# A nanobody against a DUF952 domain-containing protein

A helical phenylalanine marks this site on a DUF952 domain-containing protein. The starting nanobody gathers CDR1 and CDR3 side chains around it, while CDR2 meets a proline-rich target loop. All structures and binding outcomes here are computed, not measured.

Target sequence: MGLIIHIAHPEHWQTAQTQGEYRPEGLEVEGFIHCSTVEQVIQVANAFYRGQHGLVLLVIDMERVRSPIKVEPPIHPNPEQADSVAEEQYPHIYGSLNLDAIVQVVDFSPNANGTFTLPAALKSV

Starting nanobody: QVQLVESGGGSVQAGGSLRLSCAASGSTFFIKTMGWYRQAPGKQRELVAAITSRGTTEYADFVKGRFTISRDNAKNTVYLQMNSLKPEDTAVYYCKAELSYGADTKNKPEYWGQGTQVTVSS

Backbone model:
């Protein structure tokens, strides 16, 4: 689990570059930043970002992230049931993201039909 | 993409019971809320019951303790136990799943099953 991916809106990424850390709106609401593995990111994009332009992928080295990372289900289930099920798990960064953890920024645009495919830059990682 | 398959519908006499099941497949790890809706001929589709991934339930007023919604997260299945059925409960019952990923997404996808008929004879 060396690299993880975050889908970012351009305005959040632009603000981060000015302020020196990445703090998307969801961090304030949920307390963590949603991330994916390379194998997970397209599923997320097609379910929740279909047709959206101007996005970027932040390619993040987990070992460089200063905030805690927890690998857990993307939706927090009833705590009494969370421990007993092998659910698909996603990396969550519990705090702001230091920019020096970002090793690559990749433009991320939908196909003509609104769906996403994995950018060529990420197929060798 | 989530696919929902309902089962357990059928015909029953007034006062009887049925248990509906809805099995979800596909991107199920993002399902925040599952619920049951019903639609009688000529009427609008209406909420019957809903349950969140954290177990919070909501019931329409007409249910009044007769129906119970439950969720088996291991099977990605939601159930509707329907007791004390009345002829006015006759409808097609649809399962709905509402997905969420986080506050930064614009899309809040919803998926529906094909429906299962419930008929209650007097």
């Amino acid at each position: 689990m060396g690299l993880i991916i975050h889908i970012a809106h351009p305005e959040h990424w632009q603000t981060a570059q000015t302020q020196g850390e990445y703090r998307p709106e969801g961090l304030e609401v949920e307390g963590f930043i949603h991330c994916s593995t390379v194998e997970q990111v397209i599923q997320v994009a097609n379910a929740f970002y279909r047709g959206q332009h101007g996005l970027v992928l932040l390619v993040i080295d987990m070992e460089r992230v200063r905030s805690p990372i927890k690998v857990e289900p993307p939706i927090h289930p009833n705590p009494e049931q969370a421990d007993s099920v092998a659910e698909e798990q996603y990396p969550h960064i519990y705090g702001s993201l230091n920019l020096d953890a970002i090793v690559q920024v990749v433009d991320f645009s939908p196909n003509a039909n609104g769906t996403f495919t994995l950018p060529a830059a990420l197929k060798s990682v | 993409q989530v696919q929902l398959v309902e089962s357990g519908g059928g015909s029953v006499q007034a006062g009887g019971s049925l248990r509906l099941s809805c099995a979800a497949s596909g991107s199920t790890f993002f399902i925040k809320t599952m619920g049951w809706y019903r639609q009688a001929p000529g009427k609008q589709r209406e909420l019957v019951a809903a349950i969140t991934s954290r177990g919070t339930t909501e019931y329409a007023d007409f249910v009044k303790g007769r129906f119970t919604i439950s969720r088996d997260n291991a099977k990605n299945t939601v159930y509707l136990q329907m007791n004390s059925l009345k002829p006015e409960d006759t409808a097609v019952y649809y399962c709905k799943a509402e997905l969420s990923y986080g506050a930064d997404t614009k899309n809040k996808p919803e998926y529906w099953g094909q429906g299962t008929q419930v008929t209650v004879s007097s």

Numbering is sequential along each chain, without an antibody scheme. Each step alters the best design so far, and all substitutions are in the binder.

## CDR3 and CDR2 against the target's loops

Binder Asp104 hydrogen-bonds to the backbone of target Glu25 and Gly26, and makes a backbone hydrogen bond with target His9. The predicted effect of p.Asp104Pro is greatly reduced engagement, and it is dropped. No reliable pose emerges. Proline lacks both a carboxylate and a backbone NH, and may also distort the loop.

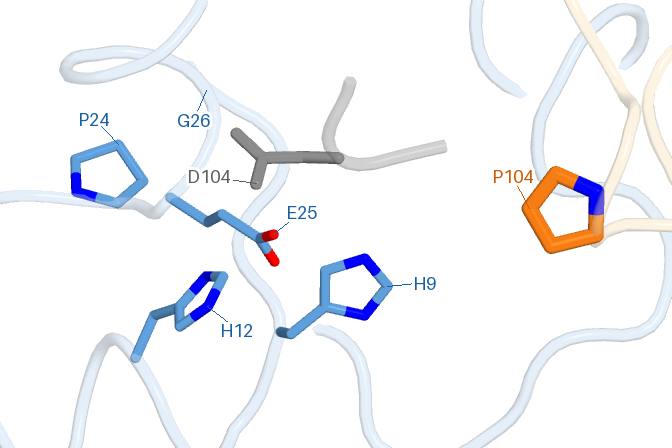
Substitution p.Asp104Pro is laid onto the earlier pose beside target His9, Glu25 and Gly26, with the old side chain gray, the new orange and target residues blue. Dashes in these pictures mark polar contacts in a single prediction; the text goes by what most predictions agree on, which may be fewer bonds.

The next step pairs p.Ser53Tyr with p.Pro109Leu. The serine shares a backbone hydrogen bond with target Asn78, and the proline rests on target Phe48. Benchmarked against the best design so far, the variant ranks far lower for predicted binding and is discarded. It cannot be placed with confidence, and either larger side chain could be responsible.

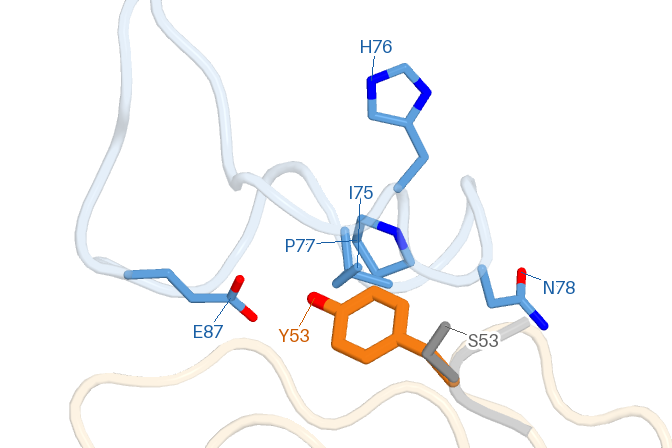
Substitution p.Ser53Tyr is laid onto the earlier pose near target Ile75, Asn78 and Glu87.

Substitution p.Ala103Arg replaces an alanine that touches target Val29 and makes a backbone hydrogen bond with target Glu30. In this variant, the modelled interaction is severely weakened, so alanine stays. The pose is uncertain, but arginine may be too large for the space.

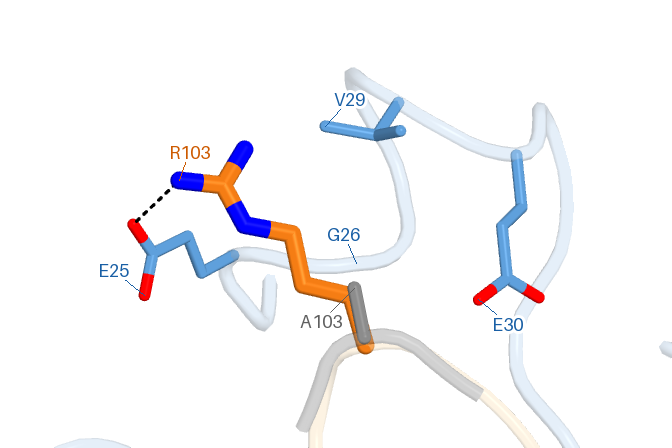
Substitution p.Ala103Arg appears with target Glu25, Val29 and Glu30.

Binder Lys108 has no lasting contact with the target. Substitution p.Lys108Thr probably makes no difference to predicted binding and is not kept. Threonine finds no steady partner either, which likely explains the indifference.

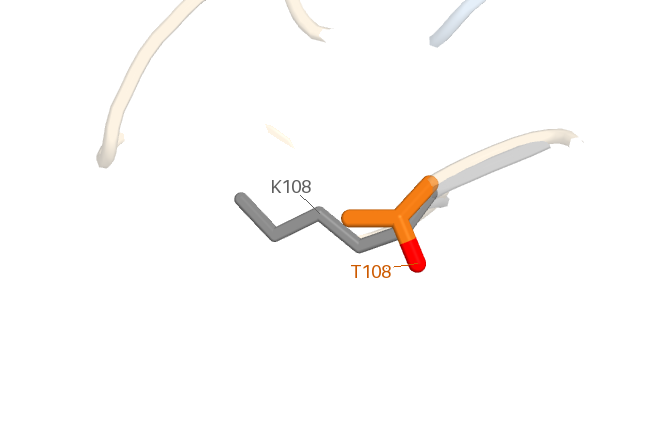
Substitution p.Lys108Thr is shown with no target residue close enough to draw.

## The aromatic patch and the proline-rich loop

Substitutions p.Ser53Lys and p.Tyr101Trp come together. The serine has its backbone bond to target Asn78, while the tyrosine lies against target His34, Val44, Phe48 and Tyr49, with a backbone hydrogen bond to His34. The computed consequence for complex formation is a gain, and both are carried forward.

Binder Trp101 retains the tyrosine's contacts and reaches target Cys35, Pro74 and Tyr90. Binder Lys53 keeps the backbone bond, lies along target Ile75 and Pro77, hydrogen-bonds to the Ile75 backbone and forms a salt bridge with target Glu87. Binder Asp104 also now touches target His12. The indole plausibly fills the patch better while lysine adds charge complementarity, but their contributions cannot be separated.

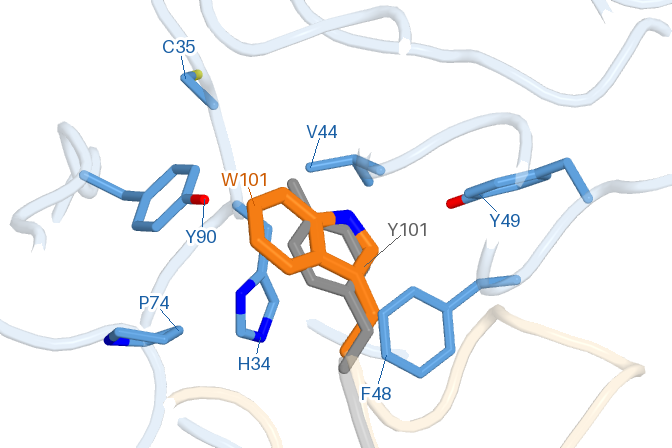
Substitution p.Tyr101Trp sits among target His34, Val44, Phe48, Tyr49 and Tyr90.

Binder Arg54 leans on target His76. For predicted binding, p.Arg54Asn is neutral, and arginine remains. Asparagine only grazes target His76, Pro77 and Asn78, suggesting that the arginine's packing contributes little.

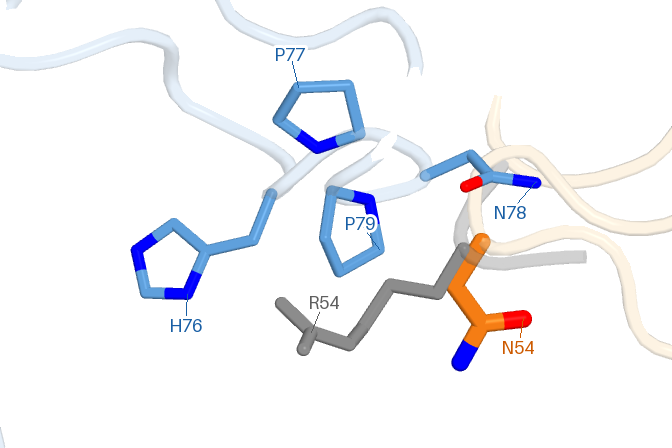
Substitution p.Arg54Asn is shown beside target His76 through Pro79.

Another step combines p.Gly55Ala, at a glycine that brushes target Asn78, with p.Pro109Arg, at the proline on target Phe48. Predicted engagement falls sharply, and neither is retained. No dependable pose is available to explain why. Both variants lacking binder Pro109 fare badly, hinting that its ring supports packing or loop shape, although neither isolates it.

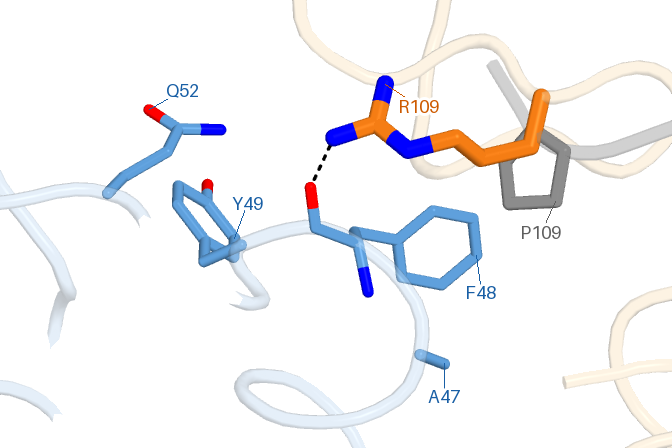
Substitution p.Pro109Arg appears with target Ala47, Phe48, Tyr49 and Gln52.

## The middle of CDR3

Substitutions p.Ser100Trp and p.Asp104Leu replace a serine that skims target Phe48 and Ile75, and the aspartate bonded to the backbone of target Glu25 and Gly26. Against the best design so far, the pair ranks lower for predicted binding and is set aside.

Tryptophan meets target Ile75. Leucine keeps the backbone bond to target His9 and contacts target His12, Pro24, Glu25 and Gly26, but forms no hydrogen bonds to the last two. Binder Trp101 also loses its bond to target His34. The added packing apparently fails to repay these losses.

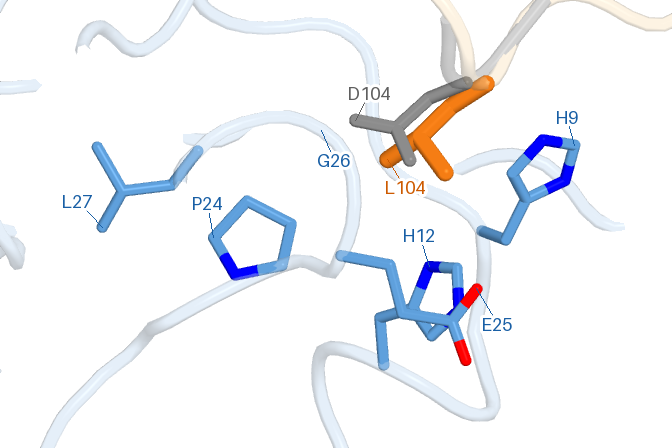
Substitution p.Asp104Leu is drawn with target His9, His12, Pro24, Glu25 and Gly26.

Substitution p.Asp104Gln removes a negative charge near target Glu25, changing only that same hydrogen-bonded aspartate. The modelled interaction is weakened, and aspartate stays. Glutamine merely rests against target Gly26, without the hydrogen bonds. The short carboxylate's fit to the target backbone seems to outweigh any charge repulsion.

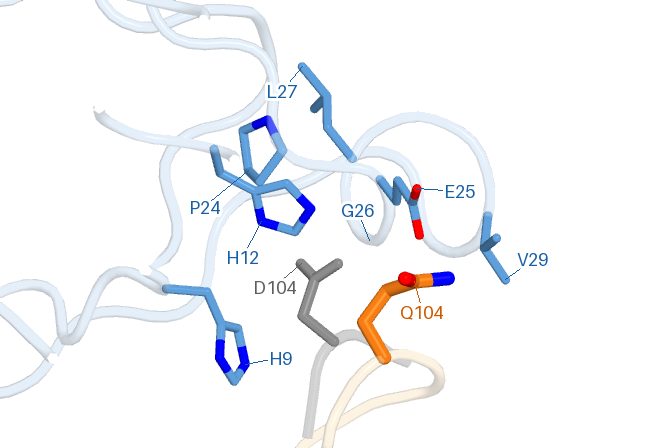
Substitution p.Asp104Gln is shown near target His9, Glu25 and Gly26.

Binder Gly102 lightly touches target Glu30 and His34, and binder Thr105 lies on target Phe48 and Tyr49. Together, p.Gly102Ser and p.Thr105Val are predicted to improve binding, and both are kept. Serine settles against His34 and valine holds both aromatic contacts, though binder Asn107 stops packing against Phe48. Serine may fill a small gap, and a methyl in place of threonine's hydroxyl may suit the rings. Either could account for the gain.

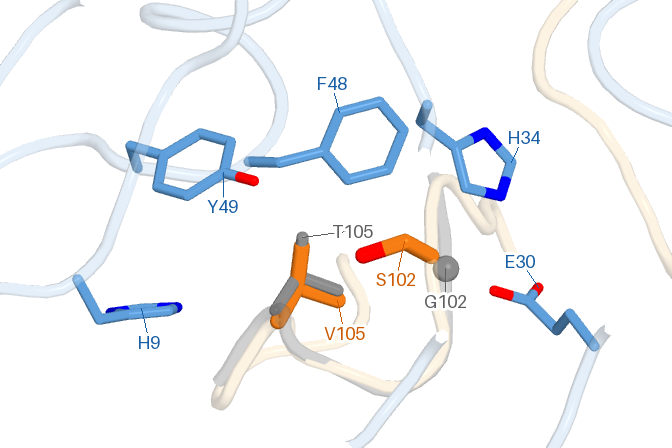
Substitutions p.Gly102Ser and p.Thr105Val appear with target Glu30, His34, Phe48 and Tyr49.

## CDR1 and the surface around target Ile75

Substitution p.Phe29Val shrinks a side chain lying against target Glu87 and Glu88. The expected consequence for complex formation is a gain, and valine is adopted. It contacts target Pro74 and Glu88. A compact aliphatic group may fit beside the proline better than a large ring fits between carboxylates.

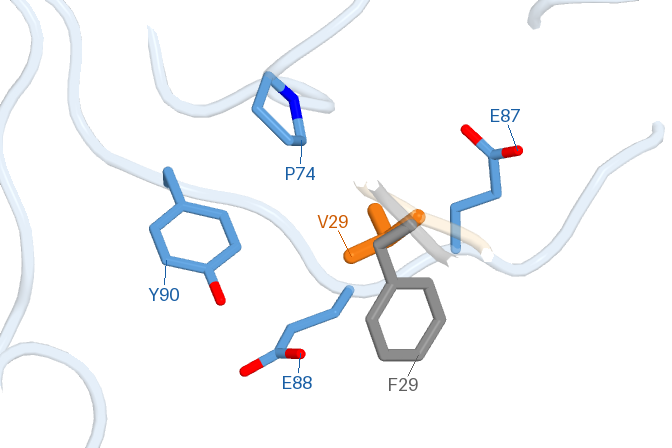
Substitution p.Phe29Val is drawn beside target Pro74, Glu87 and Glu88.

Binder Phe30 contacts target Gln43, Val44, Phe48, Pro74 and Tyr90. For predicted binding, p.Phe30Leu is detrimental, so phenylalanine remains. Of those partners, leucine reaches only Phe48 and Pro74. New hydrogen bonds, from binder Ser27 to target Gln43 and binder Arg54 to target Asn78, apparently cannot replace the ring's broad coverage.

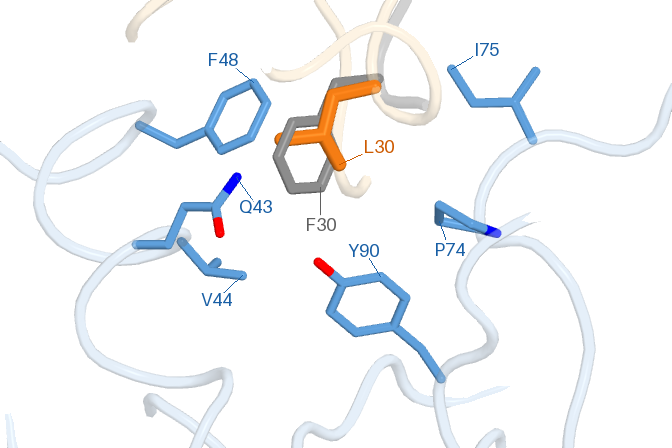
Substitution p.Phe30Leu sits among target Gln43, Val44, Phe48, Pro74 and Tyr90.

In CDR3, p.Ser100Ile replaces the serine that skims target Phe48 and Ile75. Computed engagement is reduced, and serine stays. Isoleucine presses on Ile75, while binder Lys53 loses its hydrogen bond to that residue's backbone. Binder Arg54 and Trp101 gain contact with target Pro77 and Cys35, respectively. As with the earlier tryptophan, bulk here may disturb neighboring hydrogen bonds.

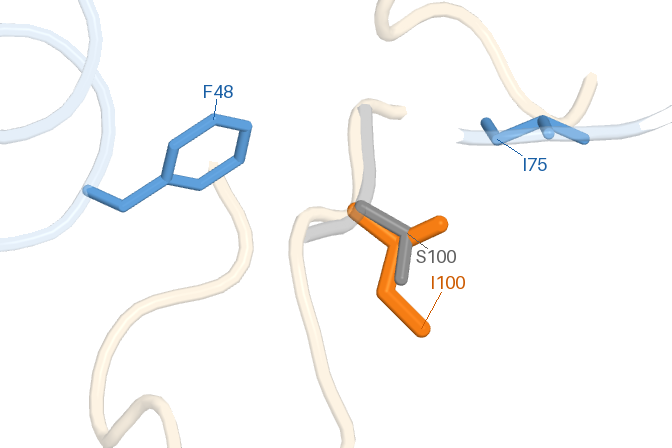
Substitution p.Ser100Ile appears with target Phe48 and Ile75.

Binder Ser27 has no consistent target partner. Compared with the best design so far, the p.Ser27Leu variant ranks higher for predicted binding and takes its place. Leucine lies against target Gln43, probably extending the buried surface along the helix.

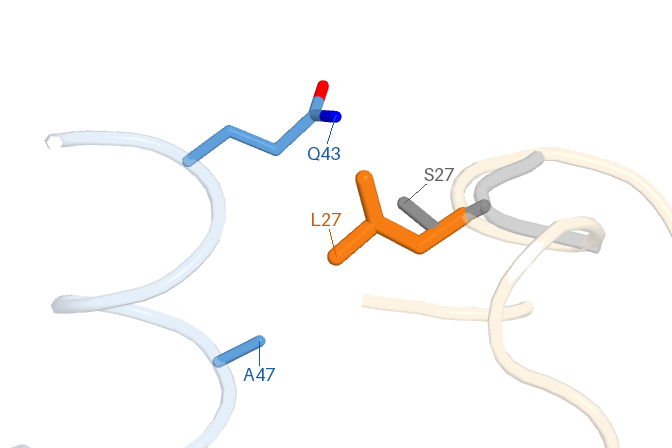
Substitution p.Ser27Leu is shown beside target Gln43 and Ala47.

Substitution p.Ile31Val shortens a side chain in glancing contact with target Ile75. The modelled interaction is preserved, and isoleucine is left in place. Valine's contact is just as marginal, so the missing carbon presumably matters little.

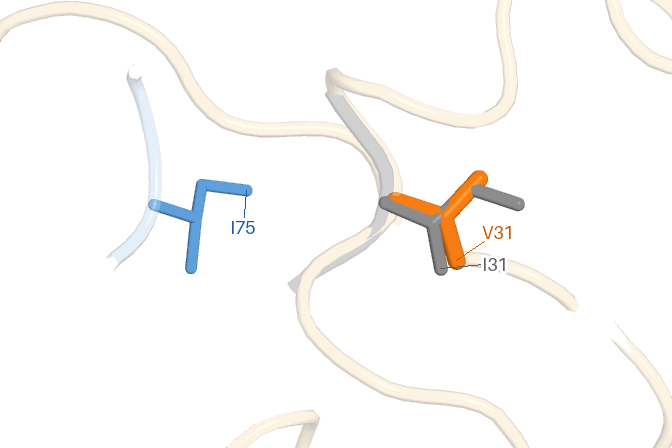
Substitution p.Ile31Val is drawn with target Ile75.

## The whole interface

The best design overall carries p.Ser27Leu, p.Phe29Val, p.Ser53Lys, p.Tyr101Trp, p.Gly102Ser and p.Thr105Val. It ranks far above the start for predicted binding, with a confidently modelled interface.

Final nanobody: QVQLVESGGGSVQAGGSLRLSCAASGLTVFIKTMGWYRQAPGKQRELVAAITKRGTTEYADFVKGRFTISRDNAKNTVYLQMNSLKPEDTAVYYCKAELSWSADVKNKPEYWGQGTQVTVSS

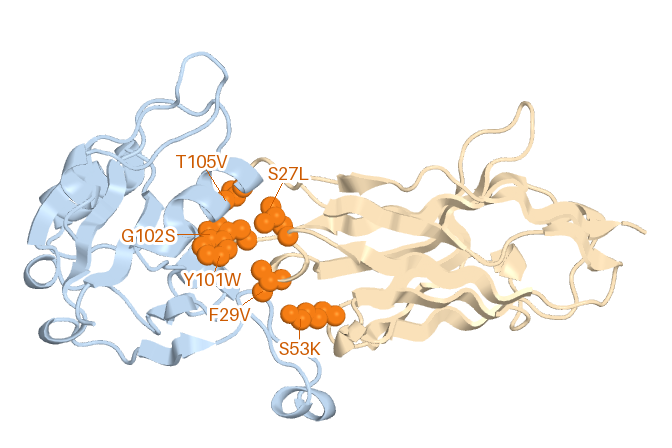
The final complex shows the target in pale blue and the binder in pale orange, with side chains that differ from the start as orange spheres.

The predictions favor broad aromatic coverage of target Val44, Phe48, Pro74 and Tyr90, supplied by binder Phe30 and Trp101. Around these rings they favor aliphatic binder residues: Leu27 on target Gln43, Val29 on target Pro74, and Val105 on target Phe48 and Tyr49. The preferred polar anchors are binder Asp104, against the backbone of target Glu25 and Gly26, and binder Lys53, reaching target Ile75 and Glu87. Support for binder Lys53, Trp101, Ser102 and Val105 comes only from paired substitutions.

The models also favor small side chains at binder positions 100, 102 and 103 and, less certainly, proline at 109. They disfavor trimming binder Phe30 to leucine, placing arginine at 103, replacing Asp104, and adding hydrophobic bulk at the expense of existing hydrogen bonds.